# Designing a nanobody against a glycerol-3-phosphate dehydrogenase domain

The target is an NAD-dependent glycerol-3-phosphate dehydrogenase N-terminal domain-containing protein from Gammaproteobacteria. Enzymes of this family use NAD(H) to interconvert dihydroxyacetone phosphate and glycerol-3-phosphate.

Target sequence: MKRSKISVLGGGSWGTTTASVISRQCNAVLWARDAQIVDEINQDHTNTRYLPDATLHPKLTATTALNVAVEHADAVLIAVPSSHFREVLVNALPDMPRTFR

The binder is a nanobody, numbered sequentially along the chain.

Starting binder sequence: DVQLQESGGGLVQAGGSLRLSCAASGSFSSHIFVGWWRQAPGKEREFVARIANTGKIVLADSVKGRFTISIDSAENTLALQMNRLKPEDTAVYYCFAKLFDEYWGQGTQVTVSS

The two are predicted to dock like this:
């Protein structure tokens, strides 16, 4: 059975937690700007900067490439602080599936 | 969906070298991970090497110092350079790419004779 493809934009505590929970039922990808956070999630299944005591779902993967995160997603959850919301949305919009617009 | 095709497998003497290549229908930079796994007869498939789209490279302990993984952007090919091969490296080697889903090649046989 093909699982839904869900991207979560924002590698802070809320975005990481949400993506990890979603990974139980869906194919989830977390987008984050910081390559060190992305590599840590992919290798160690942790995000010590924002969730120092949590182990993340082993199927959760992350990327720094916004286009990769959104291009084939069935749904996109935006979990960046409000001060960055417009910038992230504008940068993601060209690569989003037309069905989102 | 991505189509992956391995090449470069074959028979080689212990201590020898082989270079595996993997061609993809799409750009390797569009994936979170690309890499190689292998499966010896009667054993489970095991990780060999990967490159993340961040550029981070991870190699299995059993191949560190002997294998090198790389992407040739001009040819859009993923390569595995295997040096100082041992009989225990004998396996079918699979090219691997991940975005949301995992994609695998057909596999290429590597046989290392003593």
């Amino acid at each position: 059975m093909k699982r839904s493809k869900i991207s979560v934009l924002g590698g802070g505590s809320w975005g990481t937690t949400t993506a990890s929970v979603i990974s139980r039922q869906c194919n989830a990808v977390l987008w984050a700007r910081d390559a060190q956070i992305v590599d840590e999630i992919n290798q160690d299944h942790t995000n010590t900067r924002y969730l120092p005591d949590a182990t993340l779902h082993p199927k959760l993967t992350a990327t720094t490439a916004l286009n990769v995160a959104v291009e084939h997603a069935d749904a996109v959850l935006i979990a960046v602080p409000s001060s960055h919301f417009r910038e992230v949305l504008v940068n993601a919009l060209p690569d989003m599936p037309r069905t989102f617009r | 969906d991505v189509q992956l095709q391995e090449s470069g497998g074959g028979l080689v003497q212990a201590g020898g070298s082989l270079r595996l290549s993997c061609a993809a229908s799409g750009s390797f930079s569009s994936h979170i991970f690309v890499g190689w796994w292998r499966q010896a007869p009667g054993k489970e498939r095991e990780f060999v090497a990967r490159i993340a789209n961040t550029g981070k490279i991870v190699l299995a302990d059993s191949v560190k110092g002997r294998f090198t993984i790389s992407i040739d952007s001009a040819e859009n090919t993923l390569a595995l350079q295997m040096n100082r091969l041992k009989p225990e490296d004998t396996a079918v080697y699979y090219c691997f790419a991940k975005l949301f889903d995992e994609y695998w090649g057909q596999g290429t046989q590597v046989t290392v004779s003593s």

The target site mixes surfaces. Strand residues Lys5, Ile6, Asn27, Val29 and Thr61 to Thr63 sit beside a helix carrying Asp39, Asn42 and Gln43, with Val68 and His72 nearby. In the starting model, binder Phe100 in CDR3 covers the Lys5–Val29 patch, CDR1 lies over Val29, Thr61 and Asn42, and CDR2 reaches Thr63 and the helix.

All structures here are modelled, and each verdict on binding rests on a predicted interface score, not on an experiment.

## Ser29→His / Asn53→Ser / Phe100→Tyr

Problem: Gain, loss or no change from Ser29→His / Asn53→Ser / Phe100→Tyr, spread over CDR1, CDR2 and CDR3?

Solution: Loss, by prediction, so the parent sequence stays. His29 only grazes target Val68, as Ser29 did, and Ser53 keeps the hydrogen bond to Thr63. Tyr100 loses target His72 but gains hydrogen bonds to Asn27 and Ala69. Perhaps the added hydroxyl suits this largely nonpolar pocket poorly, though the three mutations are not separated.

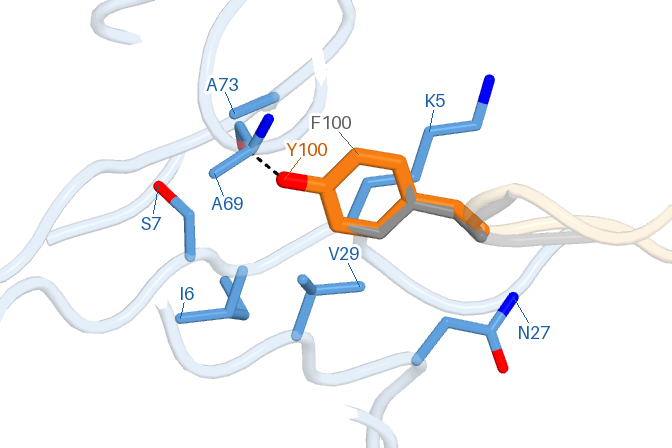
Phe100→Tyr near target Lys5, Asn27, Val29 and Ala69, with the old side chain gray, the new one orange and target residues blue. Throughout, dashed lines are the polar contacts of just the one model drawn; the description keeps to bonds found in a majority of the models.

## Ile32→His

Problem: What would you expect if Ile32→His, in CDR1, were applied to the binder and then tested against the target?

Solution: Expect much weaker binding, likely; the candidate is dropped. Ile32 packs against target Val29 and Thr61, while the model cannot place His32 with confidence. The probable reason is polarity: histidine is a poor replacement for a greasy side chain beside a valine.

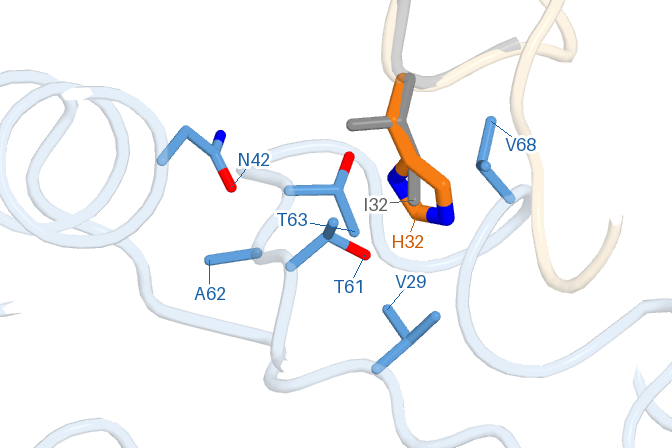
Ile32→His near target Val29, Thr61 and Thr63.

## Phe100→Val

Problem: Does Phe100→Val, in CDR3, help or hurt?

Solution: Hurts, and badly, in the prediction; the parent sequence is kept. Phe100 touches six target residues: Lys5, Ile6, Asn27, Val29, His72 and Ala73. Val100 has no reliable modelled position, but it is much smaller and lacks the ring, so it probably cannot cover the same patch.

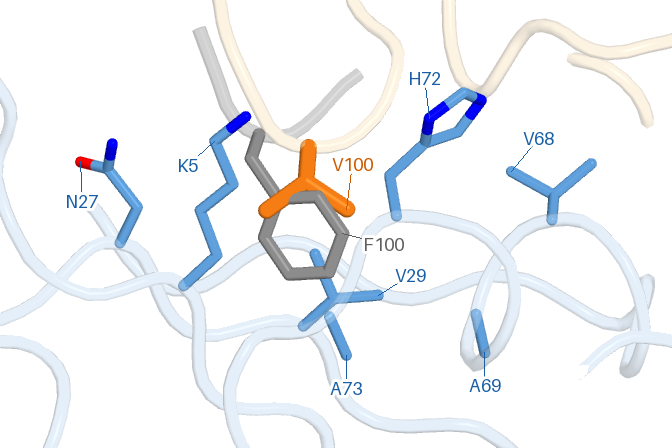
Phe100→Val near target Lys5, Asn27, Val29 and His72.

## Thr54→Asp / Phe100→Leu

Problem: Suppose someone swapped in Thr54→Asp in CDR2 and Phe100→Leu in CDR3. Would that be an upgrade for binding?

Solution: No, a predicted downgrade, and the parent sequence stands. Thr54 hydrogen-bonds to target Asp39, so Asp54 would probably set one negative charge near another. Leu100 also gives up the aromatic ring. Neither new side chain is placed confidently, and the blame cannot be divided between them.

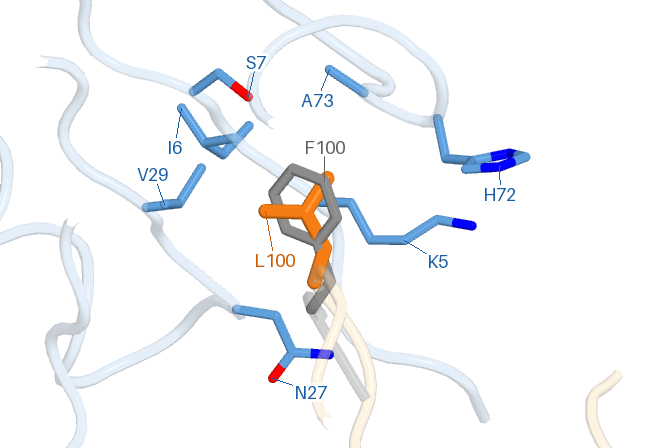
Phe100→Leu near target Lys5, Ile6, Asn27 and Val29.

## Ile32→His / Leu99→Ile

Problem: Say whether Ile32→His / Leu99→Ile, in CDR1 and CDR3, hurts or helps the binder's binding to the target.

Solution: Hurts, the model predicts, and the candidate is not carried forward. Ile32 loses its dependable packing on target Val29 and Thr61, and Leu99 its packing on Val68 and His72, since both replacements are poorly resolved. Polar His32 is again a likely liability; what Ile99 contributes is unclear.

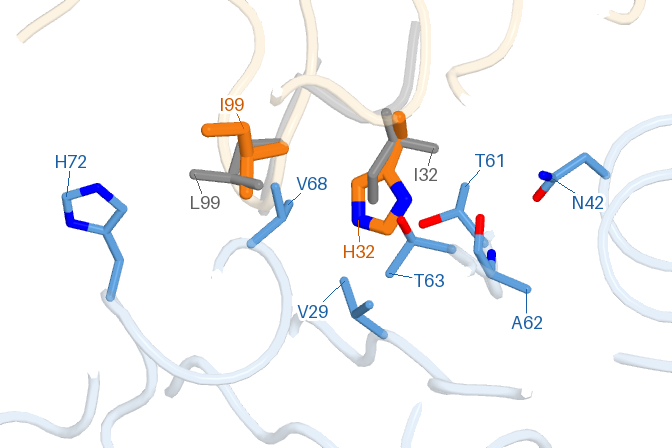
Ile32→His / Leu99→Ile near target Val29, Thr61, Val68 and His72.

## Arg50→Thr / Lys56→Gln / Lys98→Ser

Problem: Does Arg50→Thr / Lys56→Gln / Lys98→Ser, two mutations in CDR2 and one in CDR3, strengthen the binding of the binder to the target?

Solution: No, binding is predicted to get much weaker, and the parent sequence remains. Lys56 packs on target Asp39 and Gln43 and hydrogen-bonds to Gln43; Lys98 packs on Thr61; Arg50 sits at the edge near Asn42 and Gln43. None of the replacements has a trustworthy pose. Three positive charges vanish at once, one of them beside Asp39, which plausibly matters, but no single mutation can be blamed.

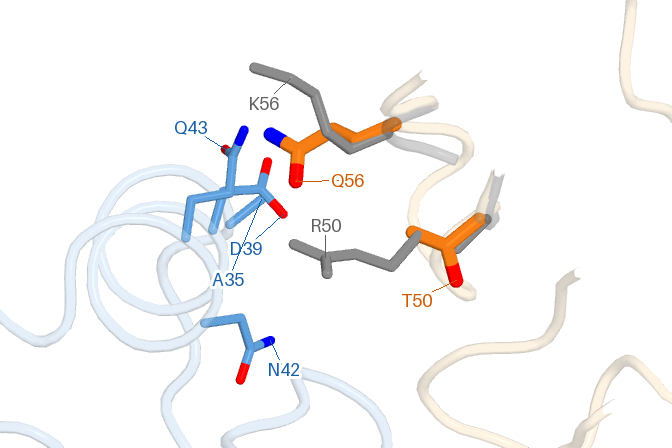
Arg50→Thr / Lys56→Gln near target Asp39, Asn42 and Gln43, with the variant laid onto the earlier design's pose.

## Ser30→Phe

Problem: Gain, loss or no change from Ser30→Phe in CDR1?

Solution: No change to speak of, by prediction, and the parent sequence is retained. Ser30 makes only slight contact with target Val68. Phe30 adds equally slight touches to Asn67 and Glu71. The ring probably stays too peripheral to count for much.

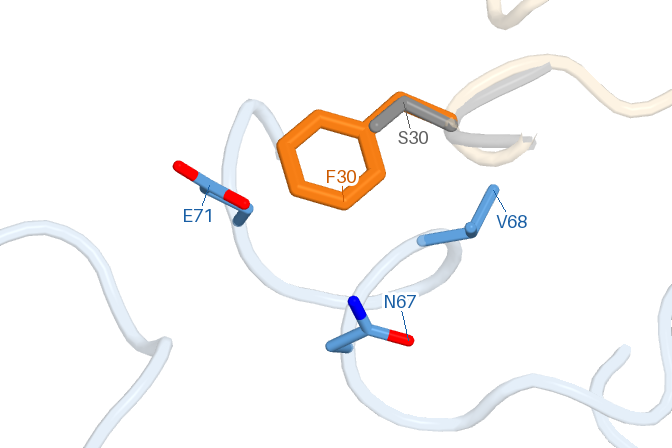
Ser30→Phe near target Asn67, Val68 and Glu71.

## Lys98→His

Problem: What would you expect if Lys98→His, in CDR3, were applied to the binder and then tested against the target?

Solution: Expect weaker binding, likely, with the parent sequence unchanged. Lys98 packs along target Thr61, whereas His98 is not confidently positioned. Histidine is shorter and usually uncharged, so it may not replace lysine's long, charged chain.

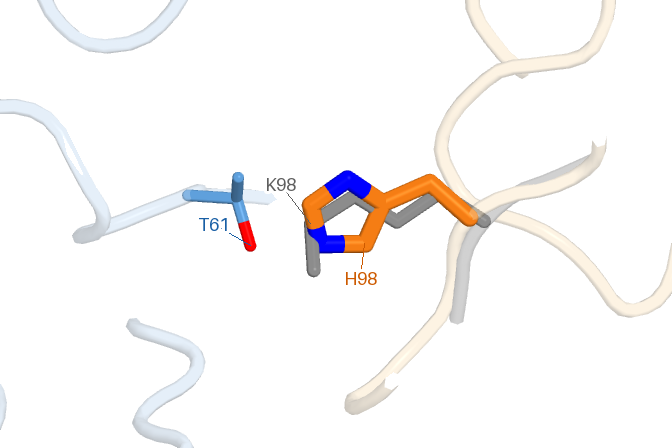
Lys98→His near target Thr61.

## Phe33→Tyr / Phe100→Tyr

Problem: Does Phe33→Tyr / Phe100→Tyr, in CDR1 and CDR3, help or hurt?

Solution: Hurts, with a large predicted drop; the candidate is set aside. Phe33 packs on target Asn42 and Phe100 on the Lys5–Val29 patch, but neither tyrosine is reliably placed. Each mutation adds a polar hydroxyl to a packing residue, a plausible cost, although their shares cannot be told apart.

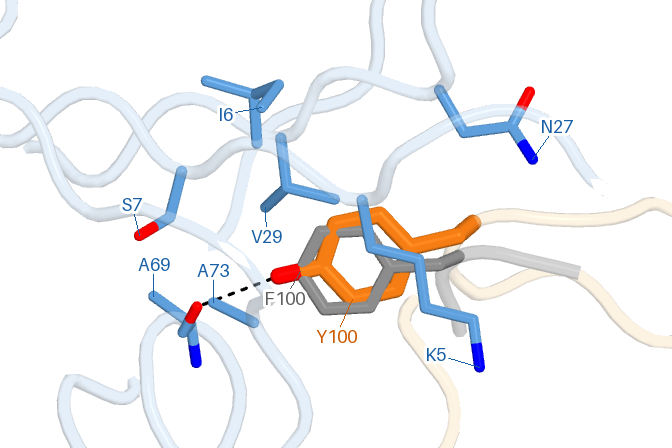
Phe100→Tyr near target Lys5, Ile6, Asn27 and Val29.

## Leu99→Val

Problem: Suppose someone swapped in Leu99→Val in CDR3. Would that be an upgrade for binding?

Solution: Yes, a predicted upgrade, and this candidate becomes the new parent sequence. Val99 keeps the packing on target Val68 and gives up His72, while binder Ile32 gains packing on Thr63. The smaller side chain may let the neighboring loop settle better.

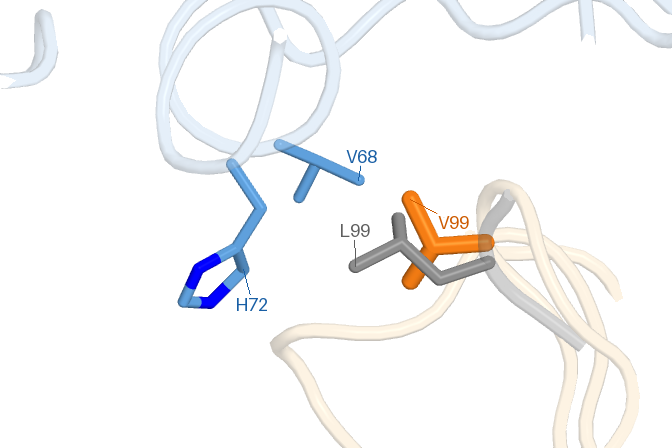
Leu99→Val near target Val68 and His72.

## Ser30→Gly / Asn53→Asp / Val58→Ser

Problem: Say whether Ser30→Gly / Asn53→Asp / Val58→Ser, one mutation in CDR1 and two in CDR2, hurts or helps the binder's binding to the target.

Solution: Helps, in the prediction, and all three mutations enter the parent sequence. Asp53 keeps the hydrogen bond to target Thr63 and now packs on it too. Gly30 still just brushes Val68, and Ser58 loses Val58's light touch on Gln43. Asp53 shows the clearest new contact, but the gain belongs to the set.

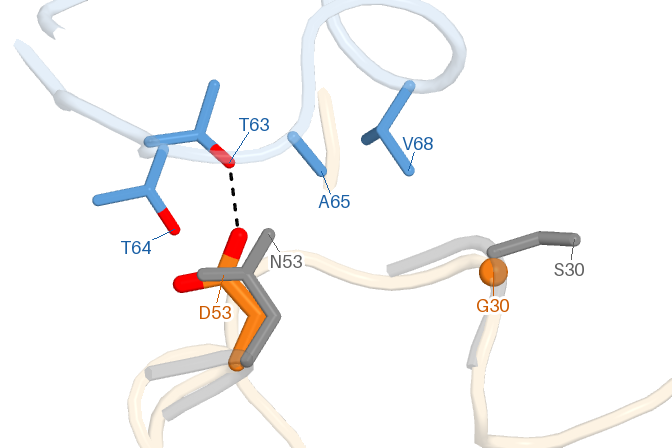
Ser30→Gly / Asn53→Asp near target Thr63, Thr64 and Val68.

## Ile32→Val / Asp53→Asn

Problem: Does Ile32→Val / Asp53→Asn, in CDR1 and CDR2, strengthen the binding of the binder to the target?

Solution: No, binding is predicted to get weaker, so Ile32 and Asp53 stay. Val32 keeps target Thr63 but loses Val29 and Thr61, as might be expected of a shorter side chain. Asn53 actually adds hydrogen bonding to Thr64, so counting polar contacts does not explain the result.

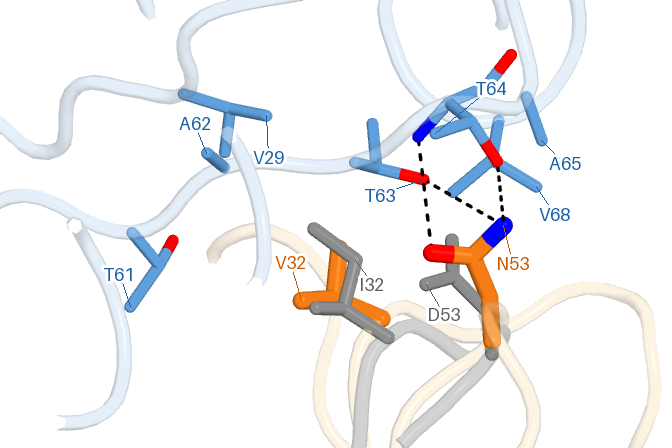
Ile32→Val / Asp53→Asn near target Val29, Thr61, Thr63 and Thr64.

## Ile32→Val / Phe33→Leu / Asp53→Asn

Problem: Gain, loss or no change from Ile32→Val / Phe33→Leu / Asp53→Asn, the previous pair plus a second CDR1 mutation?

Solution: Loss, by prediction, and the parent sequence holds. Val32 again misses target Val29 and Thr61, and Leu33 keeps Asn42 but drops Thr61. Elsewhere, Lys98 hydrogen-bonds to the Lys59 backbone, Glu102 forms a salt bridge with Lys59, and Phe100 reaches Ser7. Those additions apparently do not make up for the trimmed hydrophobic contact.

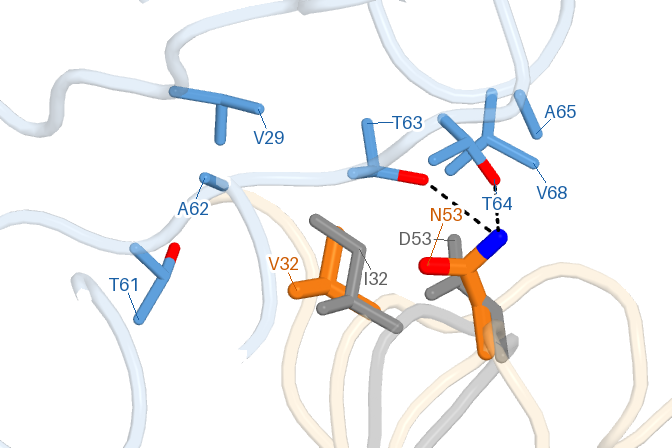
Ile32→Val / Asp53→Asn near target Val29, Thr61, Thr63 and Thr64.

## His31→Phe / Phe33→Leu

Problem: What would you expect if His31→Phe / Phe33→Leu, both in CDR1, were applied to the binder and then tested against the target?

Solution: Expect stronger binding, probably; the pair joins the parent sequence. Neither His31 nor Phe31 holds a steady target contact, and Leu33 keeps Asn42 while losing Thr61. Ile32 trades Thr61 for Val68, Lys98 gains a hydrogen bond to the Lys59 backbone, and Phe100 adds Ser7. Packing by Asp53 on Thr63 and by Val99 on Val68 disappears. The contacts cut both ways and do not fully explain the gain.

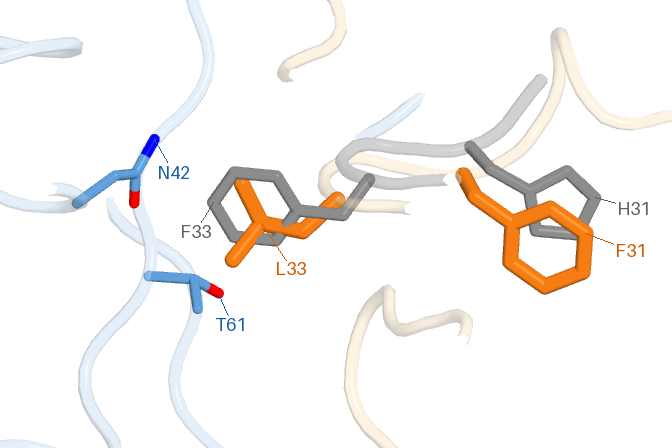
His31→Phe / Phe33→Leu near target Asn42 and Thr61.

## Phe100→Trp

Problem: Does Phe100→Trp, in CDR3, help or hurt?

Solution: Hurts, according to the model, and Phe100 is kept. Trp100 picks up target Ala28, Ala69 and His72 but loses Ile6, Ser7 and the backbone hydrogen bond to Asn27. Binder Asp101 also loses its salt bridge with Lys5. The bulkier ring probably disturbs its surroundings more than its extra contacts repay.

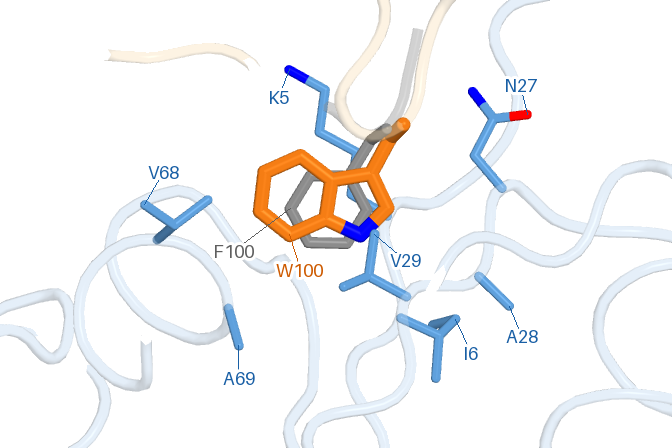
Phe100→Trp near target Lys5, Asn27, Ala28 and Ala69.

## Ser58→Pro

Problem: Suppose someone swapped in Ser58→Pro in CDR2. Would that be an upgrade for binding?

Solution: No, more of a wash in the prediction, and Ser58 stays. Its hydrogen bond to target Gln43 gives way to packing by Pro58 on the same residue. Ile32 and Leu33 gain Thr61 while Lys98 loses it. These exchanges plausibly cancel out.

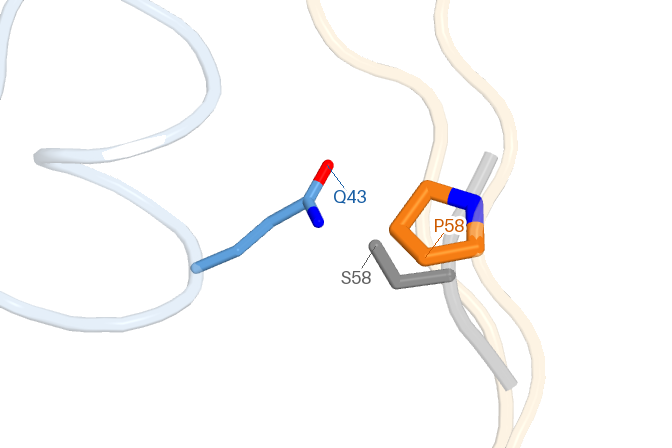
Ser58→Pro near target Gln43.

## The best design

The best candidate is the parent sequence that came out of His31→Phe / Phe33→Leu. It carries Ser30→Gly, His31→Phe, Phe33→Leu, Asn53→Asp, Val58→Ser and Leu99→Val, and is predicted to bind far better than the start.

Final binder sequence: DVQLQESGGGLVQAGGSLRLSCAASGSFSGFILVGWWRQAPGKEREFVARIADTGKISLADSVKGRFTISIDSAENTLALQMNRLKPEDTAVYYCFAKVFDEYWGQGTQVTVSS

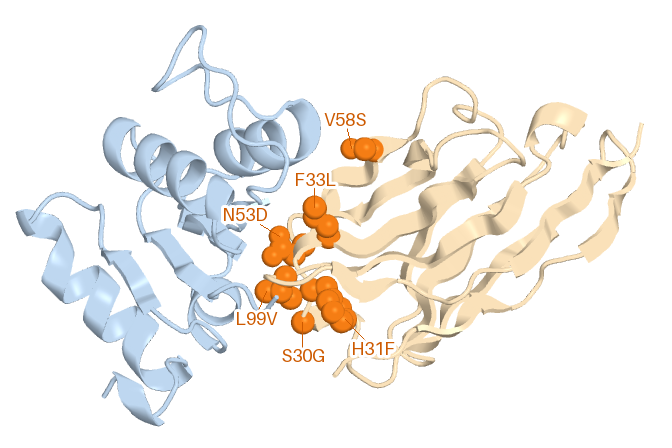
The whole final complex, with the target pale blue, the binder pale orange and the side chains that differ from the start shown as orange spheres.

## What this target wants from a binder

The predictions favor phenylalanine at position 100, over target Lys5, Ile6, Asn27 and Val29. Every candidate that changes it scores worse; valine and tryptophan do so alone, tyrosine and leucine only in company. Avoid trimming, enlarging or adding polarity there.

Position 32 favors isoleucine against Val29 and its neighbors. Histidine fails alone, and valine appears only in weaker combinations. At position 99, valine is favored over leucine.

Around the rim, charge and polarity look useful. Lys98 is favored over histidine near Thr61 and Lys59, and Lys56 suits the area around Asp39, though its loss was never tested alone. Asp101 pairs with Lys5 and Glu102 with Lys59 in the final model. Thr54 hydrogen-bonds to Asp39, where another acid is a doubtful choice. Aspartate at 53 looks better than asparagine, but only from grouped mutations.

Positions 30 and 58 appear tolerant. Leucine at 33 is favored only together with Phe31, so that pair is best treated as a unit.